Engineer: The target is a glutathione S-transferase family protein from Pseudomonadota, possibly just one domain, and the binder is a 94-residue minibinder.

Target: MTIKLHVFPLSPRAFKVLFAAHQIGVPYEMVFVNFATGATQTPAYGELNPNRRMPVLEDGDYRLWESNAIVQYLAALRPESGYLPADLKERMTAIKWQFWESAHWDPAAAIFMFERVVKKLFNRGPADEGEIKRGNELMARLGPVLDGQLAKTRYVGSDRMTVADLSIASTLASAEDAQMPIGEYRHIQRWITEMKALPAWAKTVAMQKPPG

Starting design: MMTLEEFIEEVLKEAKKLKEKYENSDLSDEQKYIILSPLTGVENILKILKKSPDAKFDEVQQIKDFLKDFEELLDKDVEEGVKLAEDIYDEWRR

This is the structural model for those sequences.
Amino acid sequence: MTIKLHVFPLSPRAFKVLFAAHQIGVPYEMVFVNFATGATQTPAYGELNPNRRMPVLEDGDYRLWESNAIVQYLAALRPESGYLPADLKERMTAIKWQFWESAHWDPAAAIFMFERVVKKLFNRGPADEGEIKRGNELMARLGPVLDGQLAKTRYVGSDRMTVADLSIASTLASAEDAQMPIGEYRHIQRWITEMKALPAWAKTVAMQKPPG
Amino acid sequence: MMTLEEFIEEVLKEAKKLKEKYENSDLSDEQKYIILSPLTGVENILKILKKSPDAKFDEVQQIKDFLKDFEELLDKDVEEGVKLAEDIYDEWRR
Repeated sequence: MTIKLHVFPLSPRAFKVLFAAHQIGVPYEMVFVNFATGATQTPAYGELNPNRRMPVLEDGDYRLWESNAIVQYLAALRPESGYLPADLKERMTAIKWQFWESAHWDPAAAIFMFERVVKKLFNRGPADEGEIKRGNELMARLGPVLDGQLAKTRYVGSDRMTVADLSIASTLASAEDAQMPIGEYRHIQRWITEMKALPAWAKTVAMQKPPG
Repeated sequence: MMTLEEFIEEVLKEAKKLKEKYENSDLSDEQKYIILSPLTGVENILKILKKSPDAKFDEVQQIKDFLKDFEELLDKDVEEGVKLAEDIYDEWRR
């Protein structure tokens, strides 16, 4: 039975779960969630995810929301892949960075995505200077944390790629369009260049055409 | 027989016509701003789908159906249409 991924293709969180499926090698069927039409506002979608967000993973009767949980689920379907390590300390290091991404990194990256990409899509005026300033302050604190880790290890917290890399790299798929202030972090730049060179990255990009 | 690209162009024209309808309406400037936003979003998504090798007829049909339903809702109950427009936009913030 094929896993279904309920996504809107242009979403960064859609990129995350699609990229993870491609890189880990889990077959799936994409189910299009049409955000433009209010698809998440229906009672049926509320039963799929009470938060009315995407992505959602469907595996038979099983429904899973939270993009980082979905990435872990996909990795656990292929335990030999090592993206979710079997060793306790290695696994918890990867999971720690996934929590860091959700709790700290994504909210900072999302400011730039919303103010510079989403507002343009919906003609909601120019970027709010106060929000950009807040985003810059957050990235000034968080960038050194990620860059400092990547100075020590080839990947995030490890010399092998894990779910941490899949989750965090995906937030940078639209970094140029969003003008995220990460250009000065040389270890992040080395690492994201390596991640973008993966065949799975190109495959995922081909499925999602970011707005110009 | 209509190609997907021709269908997308048809739905783009429908979206533009609907924007003109409400832009020229007697709604407040704030209501117009809110209502026109998802219609602009639809136009931009259709332009992206037009360039996408993975675009499907069903995805475009869903957008066409939304435009009809949104117009009917706005004409029947503008406050509910404004609420729906804001809910659509707010989904992107999340």

What is the site like?

Analyst: It offers hydrophobic side chains, including F8, F35, F114, L121 and F122, alongside the A36 to G38 stretch and the positively charged R53 and R124. The binder meets it mainly with its second and fourth helices. All structures and binding outcomes here are computed, not measured.

Engineer: The first trial changes the binder's G to I at position 41 and E to L at position 59. Would predicted binding differ from the start?

Analyst: Yes, it is weaker. In helix 2, G41 only grazes the target's L121 and F122, while I41 presses against both and A36. In helix 3, L59 keeps the glutamate's contact with target F32. Binder S37 stops packing against target R124, so isoleucine may crowd the interface, though neither change is isolated.

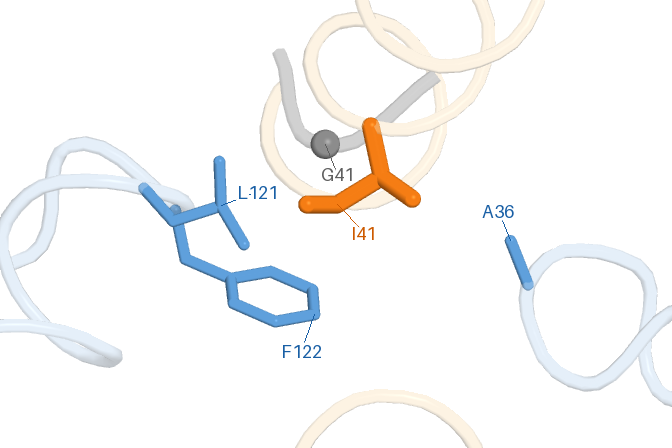
G to I at position 41 near target A36, L121 and F122, with the old side chain gray, the new one orange and target residues blue. Dashes in these pictures mark polar contacts in a single prediction; the text goes by what most predictions agree on, which may be fewer bonds.

Engineer: Take Y to M at position 33 with Q to L at position 62. True or false: predicted binding stays about equal?

Analyst: False; it is worse. Y33, in helix 2, lies against target R124 and hydrogen-bonds to its backbone. Methionine lacks the ring and hydroxyl, and hardly reaches it. L62, in helix 3, loses the glutamine's faint contact with target F32 and N34. Either loss could contribute.

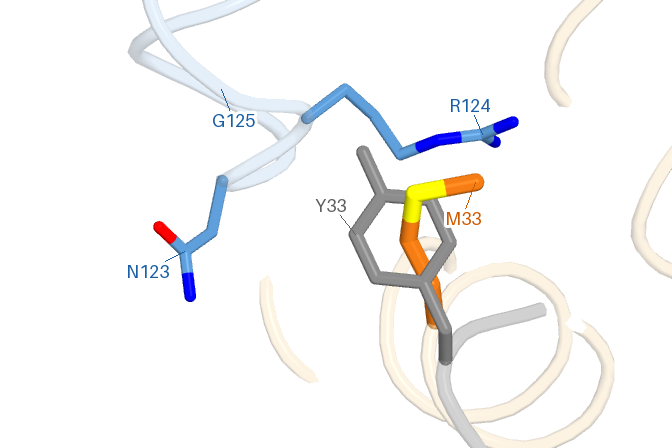
Y to M at position 33, beside target N123, R124 and G125.

Engineer: Any predicted penalty from R to K at position 94?

Analyst: None, and no bonus either. The binder's terminal arginine makes a backbone hydrogen bond to target R13 and rests on R53, while lysine merely brushes both. Those contacts may be worth little, or offset by repulsion between like charges.

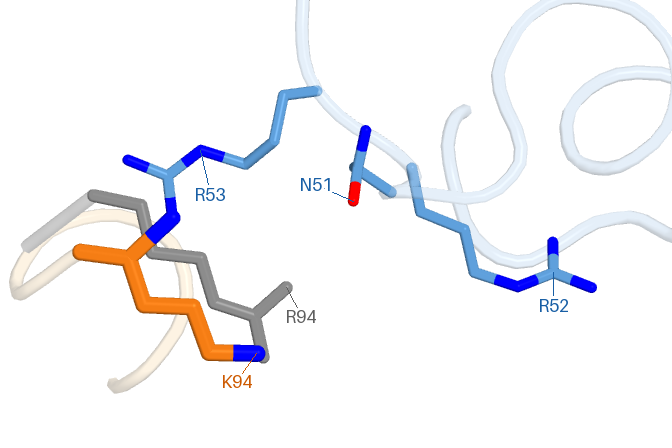
R to K at position 94, near target R52 and R53.

Engineer: Would I to P at position 88 alter predicted binding?

Analyst: Yes, it becomes far weaker. I88, in helix 4, covers target A36, T37 and G38; proline retains only A36. Binder E86 loses its salt bridge to target R124, and binder E91 trades a hydrogen bond to target Q41 for a backbone one to R53. Lacking a backbone NH, proline probably distorts the helix.

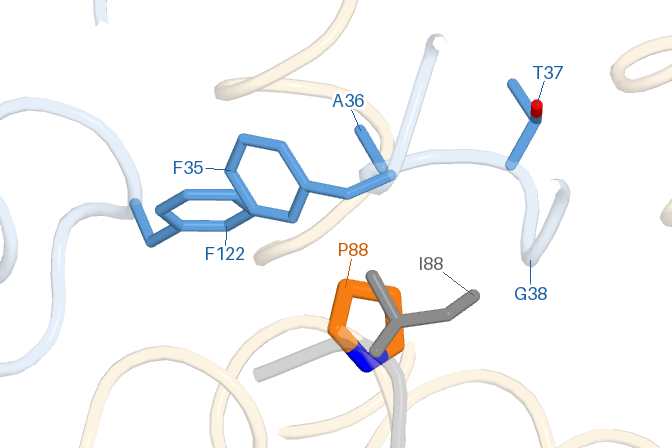
I to P at position 88, beside target A36, T37 and G38.

Engineer: Consider G to A at position 41 with E to Y at position 59. Predicted binding is about equal: true or false?

Analyst: False; it is better, and this becomes the working design. A41 settles against target L121 and F122, Y59 extends beyond F32 to M30, and binder I88 gains contact with F122. A methyl group plausibly fills a small gap while the ring covers more hydrophobic surface, but the credit is shared.

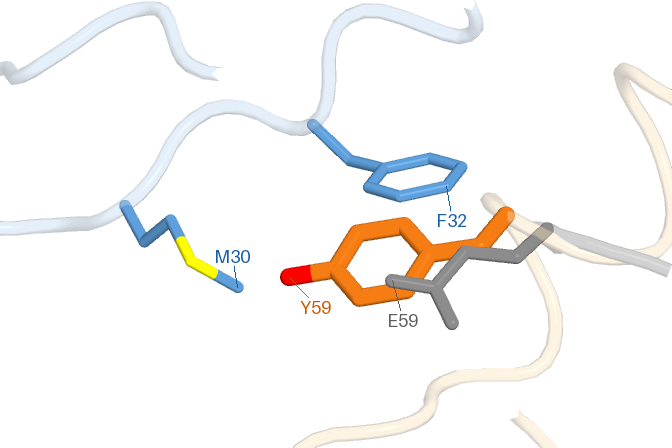
E to Y at position 59, with target M30 and F32.

Engineer: Is there a predicted cost to R to K at position 93?

Analyst: No cost and no gain, so R93 stays. Both side chains lie against target F114 from helix 4, suggesting that either long aliphatic stem serves.

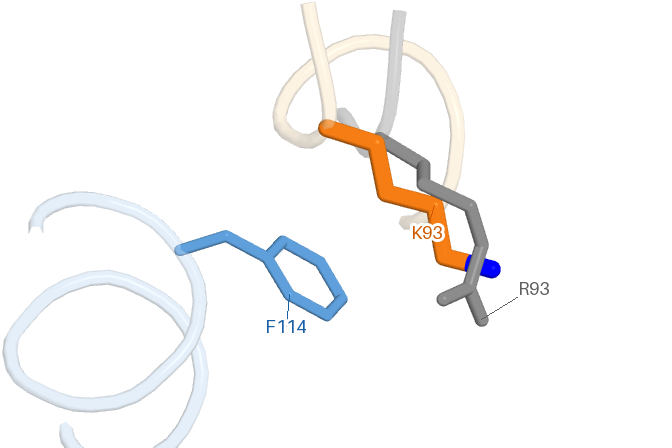
R to K at position 93, beside target F114.

Engineer: Would V to Q at position 42 make a predicted difference?

Analyst: Yes, binding is stronger, and the working design takes it. V42, in helix 2, has no lasting target contact. Glutamine's longer, polar side chain hydrogen-bonds to target N34 and the backbone of A36, which likely explains the gain. Binder K51 and Q62 also acquire hydrogen bonds to the target backbone, at G212 and F32 respectively.

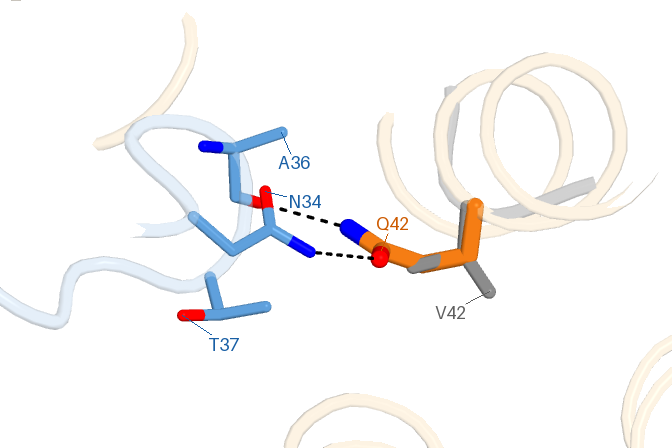
V to Q at position 42, near target N34, A36 and T37.

Engineer: True or false: D to N at position 54 leaves predicted binding about equal?

Analyst: True, so D54 stays. This loop residue skims target M207, and asparagine skims A206 too, so the charge seems unimportant. Binder I48 and K51 lose contacts with target P210 and G212 respectively, without evident cost.

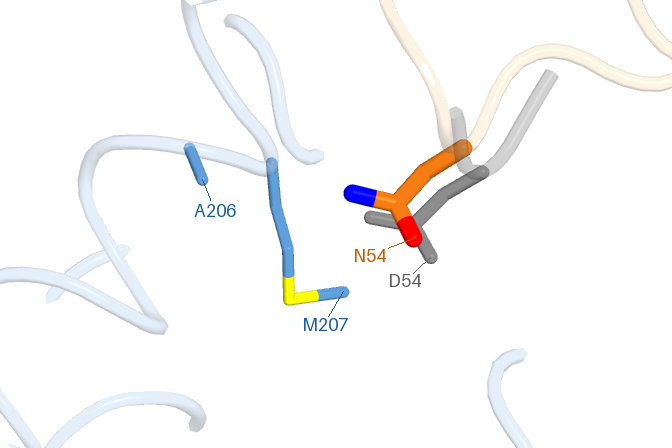
D to N at position 54, near target A206 and M207.

Engineer: Any predicted penalty from F to L at position 66 with W to F at position 92?

Analyst: Yes, a penalty. W92, in helix 4, nestles among target F8, F35, F114, V118, L121 and F122. The smaller phenylalanine gains L10 but gives up F35, F114 and L121. In helix 3, position 66 shifts from target T37 to A36. Poorer hydrophobic filling is plausible, though the pair leaves the blame unresolved.

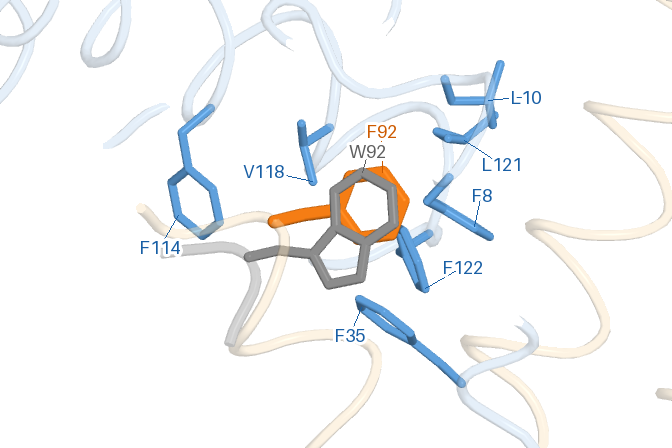
W to F at position 92, among target F8, F35, F114, L121 and F122.

Engineer: Would Y to N at position 59 with Y to W at position 89 shift predicted binding?

Analyst: Yes, it is far weaker. N59 keeps target F32 but loses M30. In helix 4, W89 adds target V118 and K119 to the tyrosine's F114, F122 and R124, yet binder A41 parts from L121. The larger ring may displace its neighbors, or the lost ring at 59 may matter more.

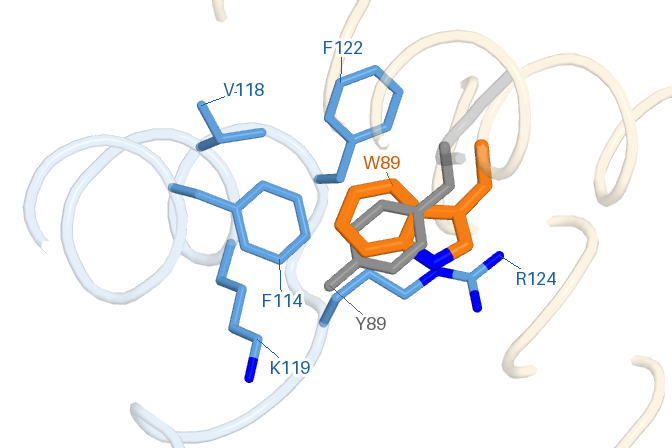
Y to W at position 89, with target F114, V118, K119, F122 and R124.

Engineer: Take I to Q at position 34 with E to R at position 91. About equal in predicted binding, true or false?

Analyst: False; it is far worse. Beforehand, I34 in helix 2 grazes target R124, and E91 in helix 4 rests on F35. The variant has no reliable bound arrangement, so new contacts cannot explain the result.

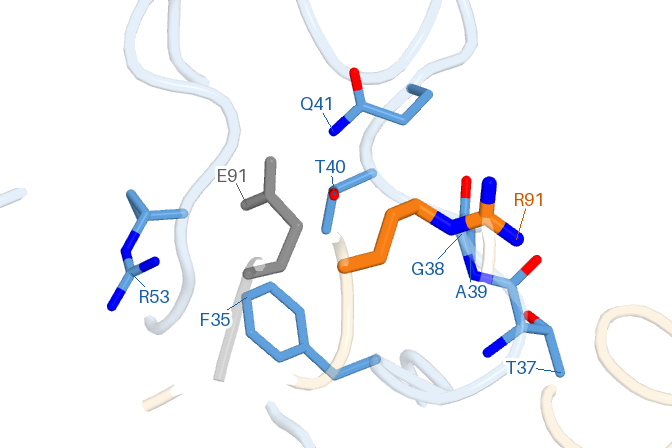
E to R at position 91, laid onto the earlier design's pose near target F35, Q41 and R53.

Engineer: Does I to R at position 88 carry a predicted penalty?

Analyst: It does. Arginine still covers target A36 to G38 but loses F122, and binder A41 loses L121. As with proline, the coverage shrinks, suggesting that isoleucine's hydrophobic shape suits the space between these target surfaces.

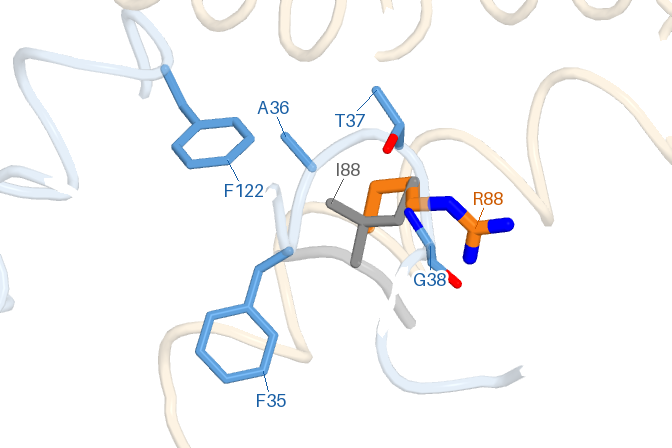
I to R at position 88, near target A36, T37, G38 and F122.

Engineer: Would T to L at position 40 with I to Y at position 48 affect predicted binding?

Analyst: Yes, it weakens. Both sit in helix 2. L40 keeps the threonine's contact with target N123. Y48 adds target P9, Q208 and a hydrogen bond to M207's backbone to the isoleucine's L10 and P210. However, binder Y59 loses M30 and S52 loses P210. Extra bulk at either position may unsettle the fit.

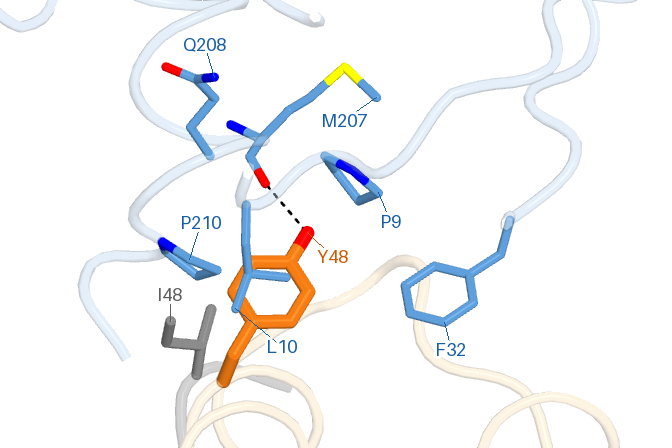
I to Y at position 48, with target P9, L10, M207, Q208 and P210.

Engineer: True or false: predicted binding is about equal with I to V at position 34?

Analyst: True, and I34 stays. Both residues only brush target R124, so trimming a carbon apparently removes little.

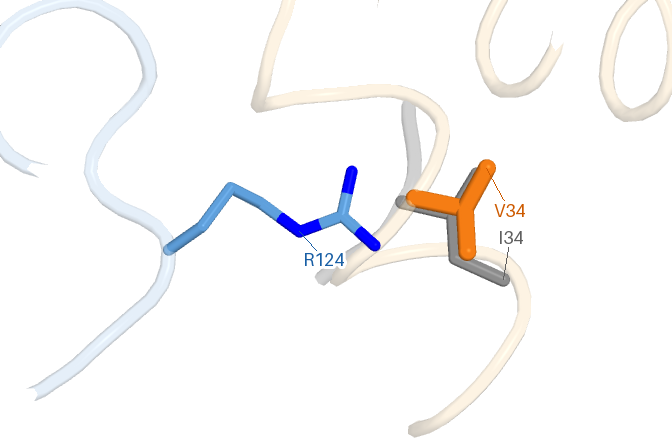
I to V at position 34, near target R124.

Engineer: Any predicted penalty from F to L at position 66 alone?

Analyst: Yes. Leucine keeps target T37 and adds A36, but binder Q42 loses both its hydrogen bonds, and Y33 loses its bond to target R124. The phenyl ring may support the geometry those bonds need. Since this change hurts alone, the earlier pairing doesn't establish a cost for phenylalanine at 92.

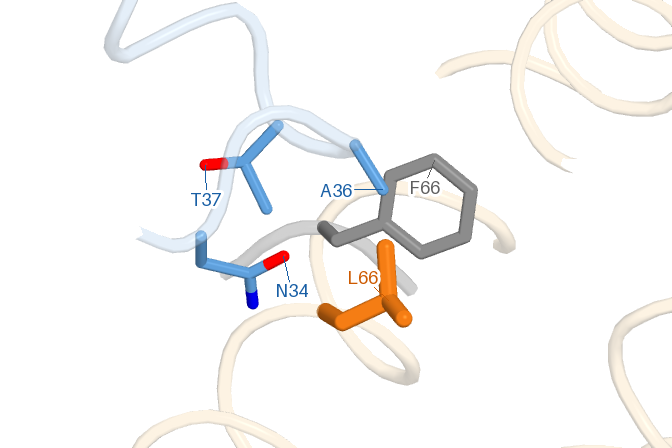
F to L at position 66, near target N34, A36 and T37.

Engineer: Would E to R at position 91 by itself alter predicted binding?

Analyst: Yes, it is far weaker, again with no dependable bound arrangement, so this change suffices without glutamine at 34. Replacing the glutamate on target F35 with a longer, positive side chain might cause crowding or repel nearby target R53, but that is inference.

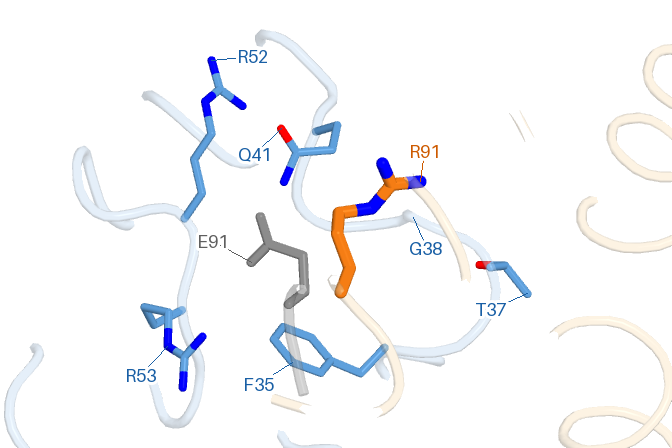
E to R at position 91, laid onto the earlier design's pose near target F35, R52 and R53.

Engineer: Consider A to W at position 41 with A to I at position 85. True or false: predicted binding is about equal?

Analyst: False; it is far worse. W41 keeps target F122 but swaps L121 for A36, while binder S37 and Q42 lose hydrogen bonds to the target backbone. Position 85, in helix 4, has no lasting target contact either way. Crowding at 41 would fit the isoleucine trial too, though I85 could disturb the binder itself.

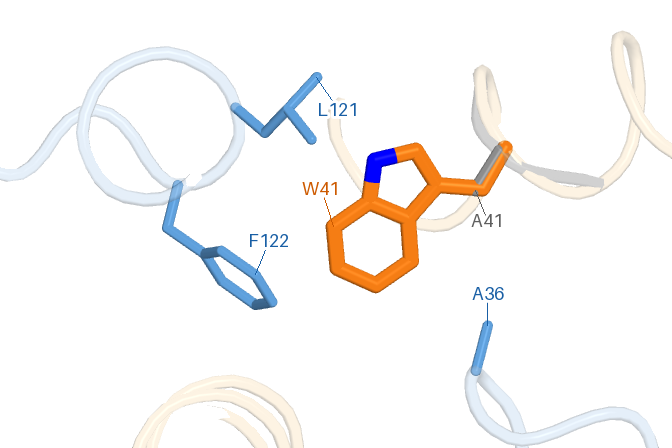
A to W at position 41, with the old binder laid onto the new pose near target A36, L121 and F122.

Engineer: Which design is best overall?

Analyst: The one carrying G to A at position 41, V to Q at position 42 and E to Y at position 59. It has a confidently modelled interface and is predicted to bind far better than the start.

Final design: MMTLEEFIEEVLKEAKKLKEKYENSDLSDEQKYIILSPLTAQENILKILKKSPDAKFDYVQQIKDFLKDFEELLDKDVEEGVKLAEDIYDEWRR

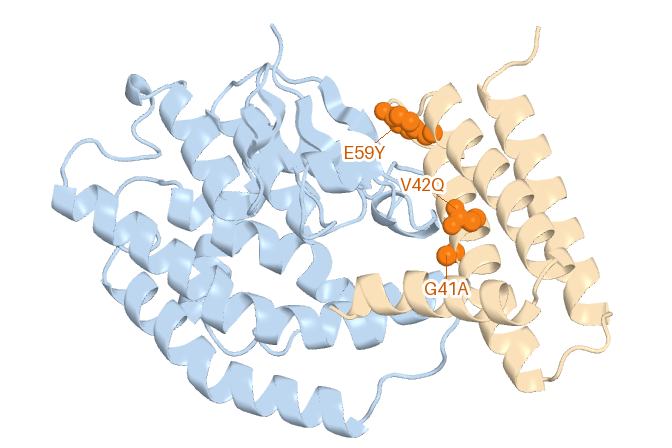
The final complex, with the target pale blue, the binder pale orange and side chains that differ from the start as orange spheres.

Engineer: What does this target want from a binder?

Analyst: The predictions favor closely fitted hydrophobic packing bordered by hydrogen bonds. Binder W92, Y89 and I88 cover the patch around target F122, with small A41 beside them. Aromatic Y59 spans target M30 and F32, and F66 rests on T37. Polar Q42 bonds to target N34 and A36, while Y33, S37 and E86 engage R124. Of these, only positions 42, 66 and 88 are tested singly.

Conservative changes at binder positions 34, 54, 93 and 94 appear neutral. The predictions argue against arginine at 91, proline or arginine at 88, and leucine at 66. More tentatively, since the changes come paired, they discourage extra bulk at 41, 48 and 89, where reaching new target residues coincides with losing contacts elsewhere.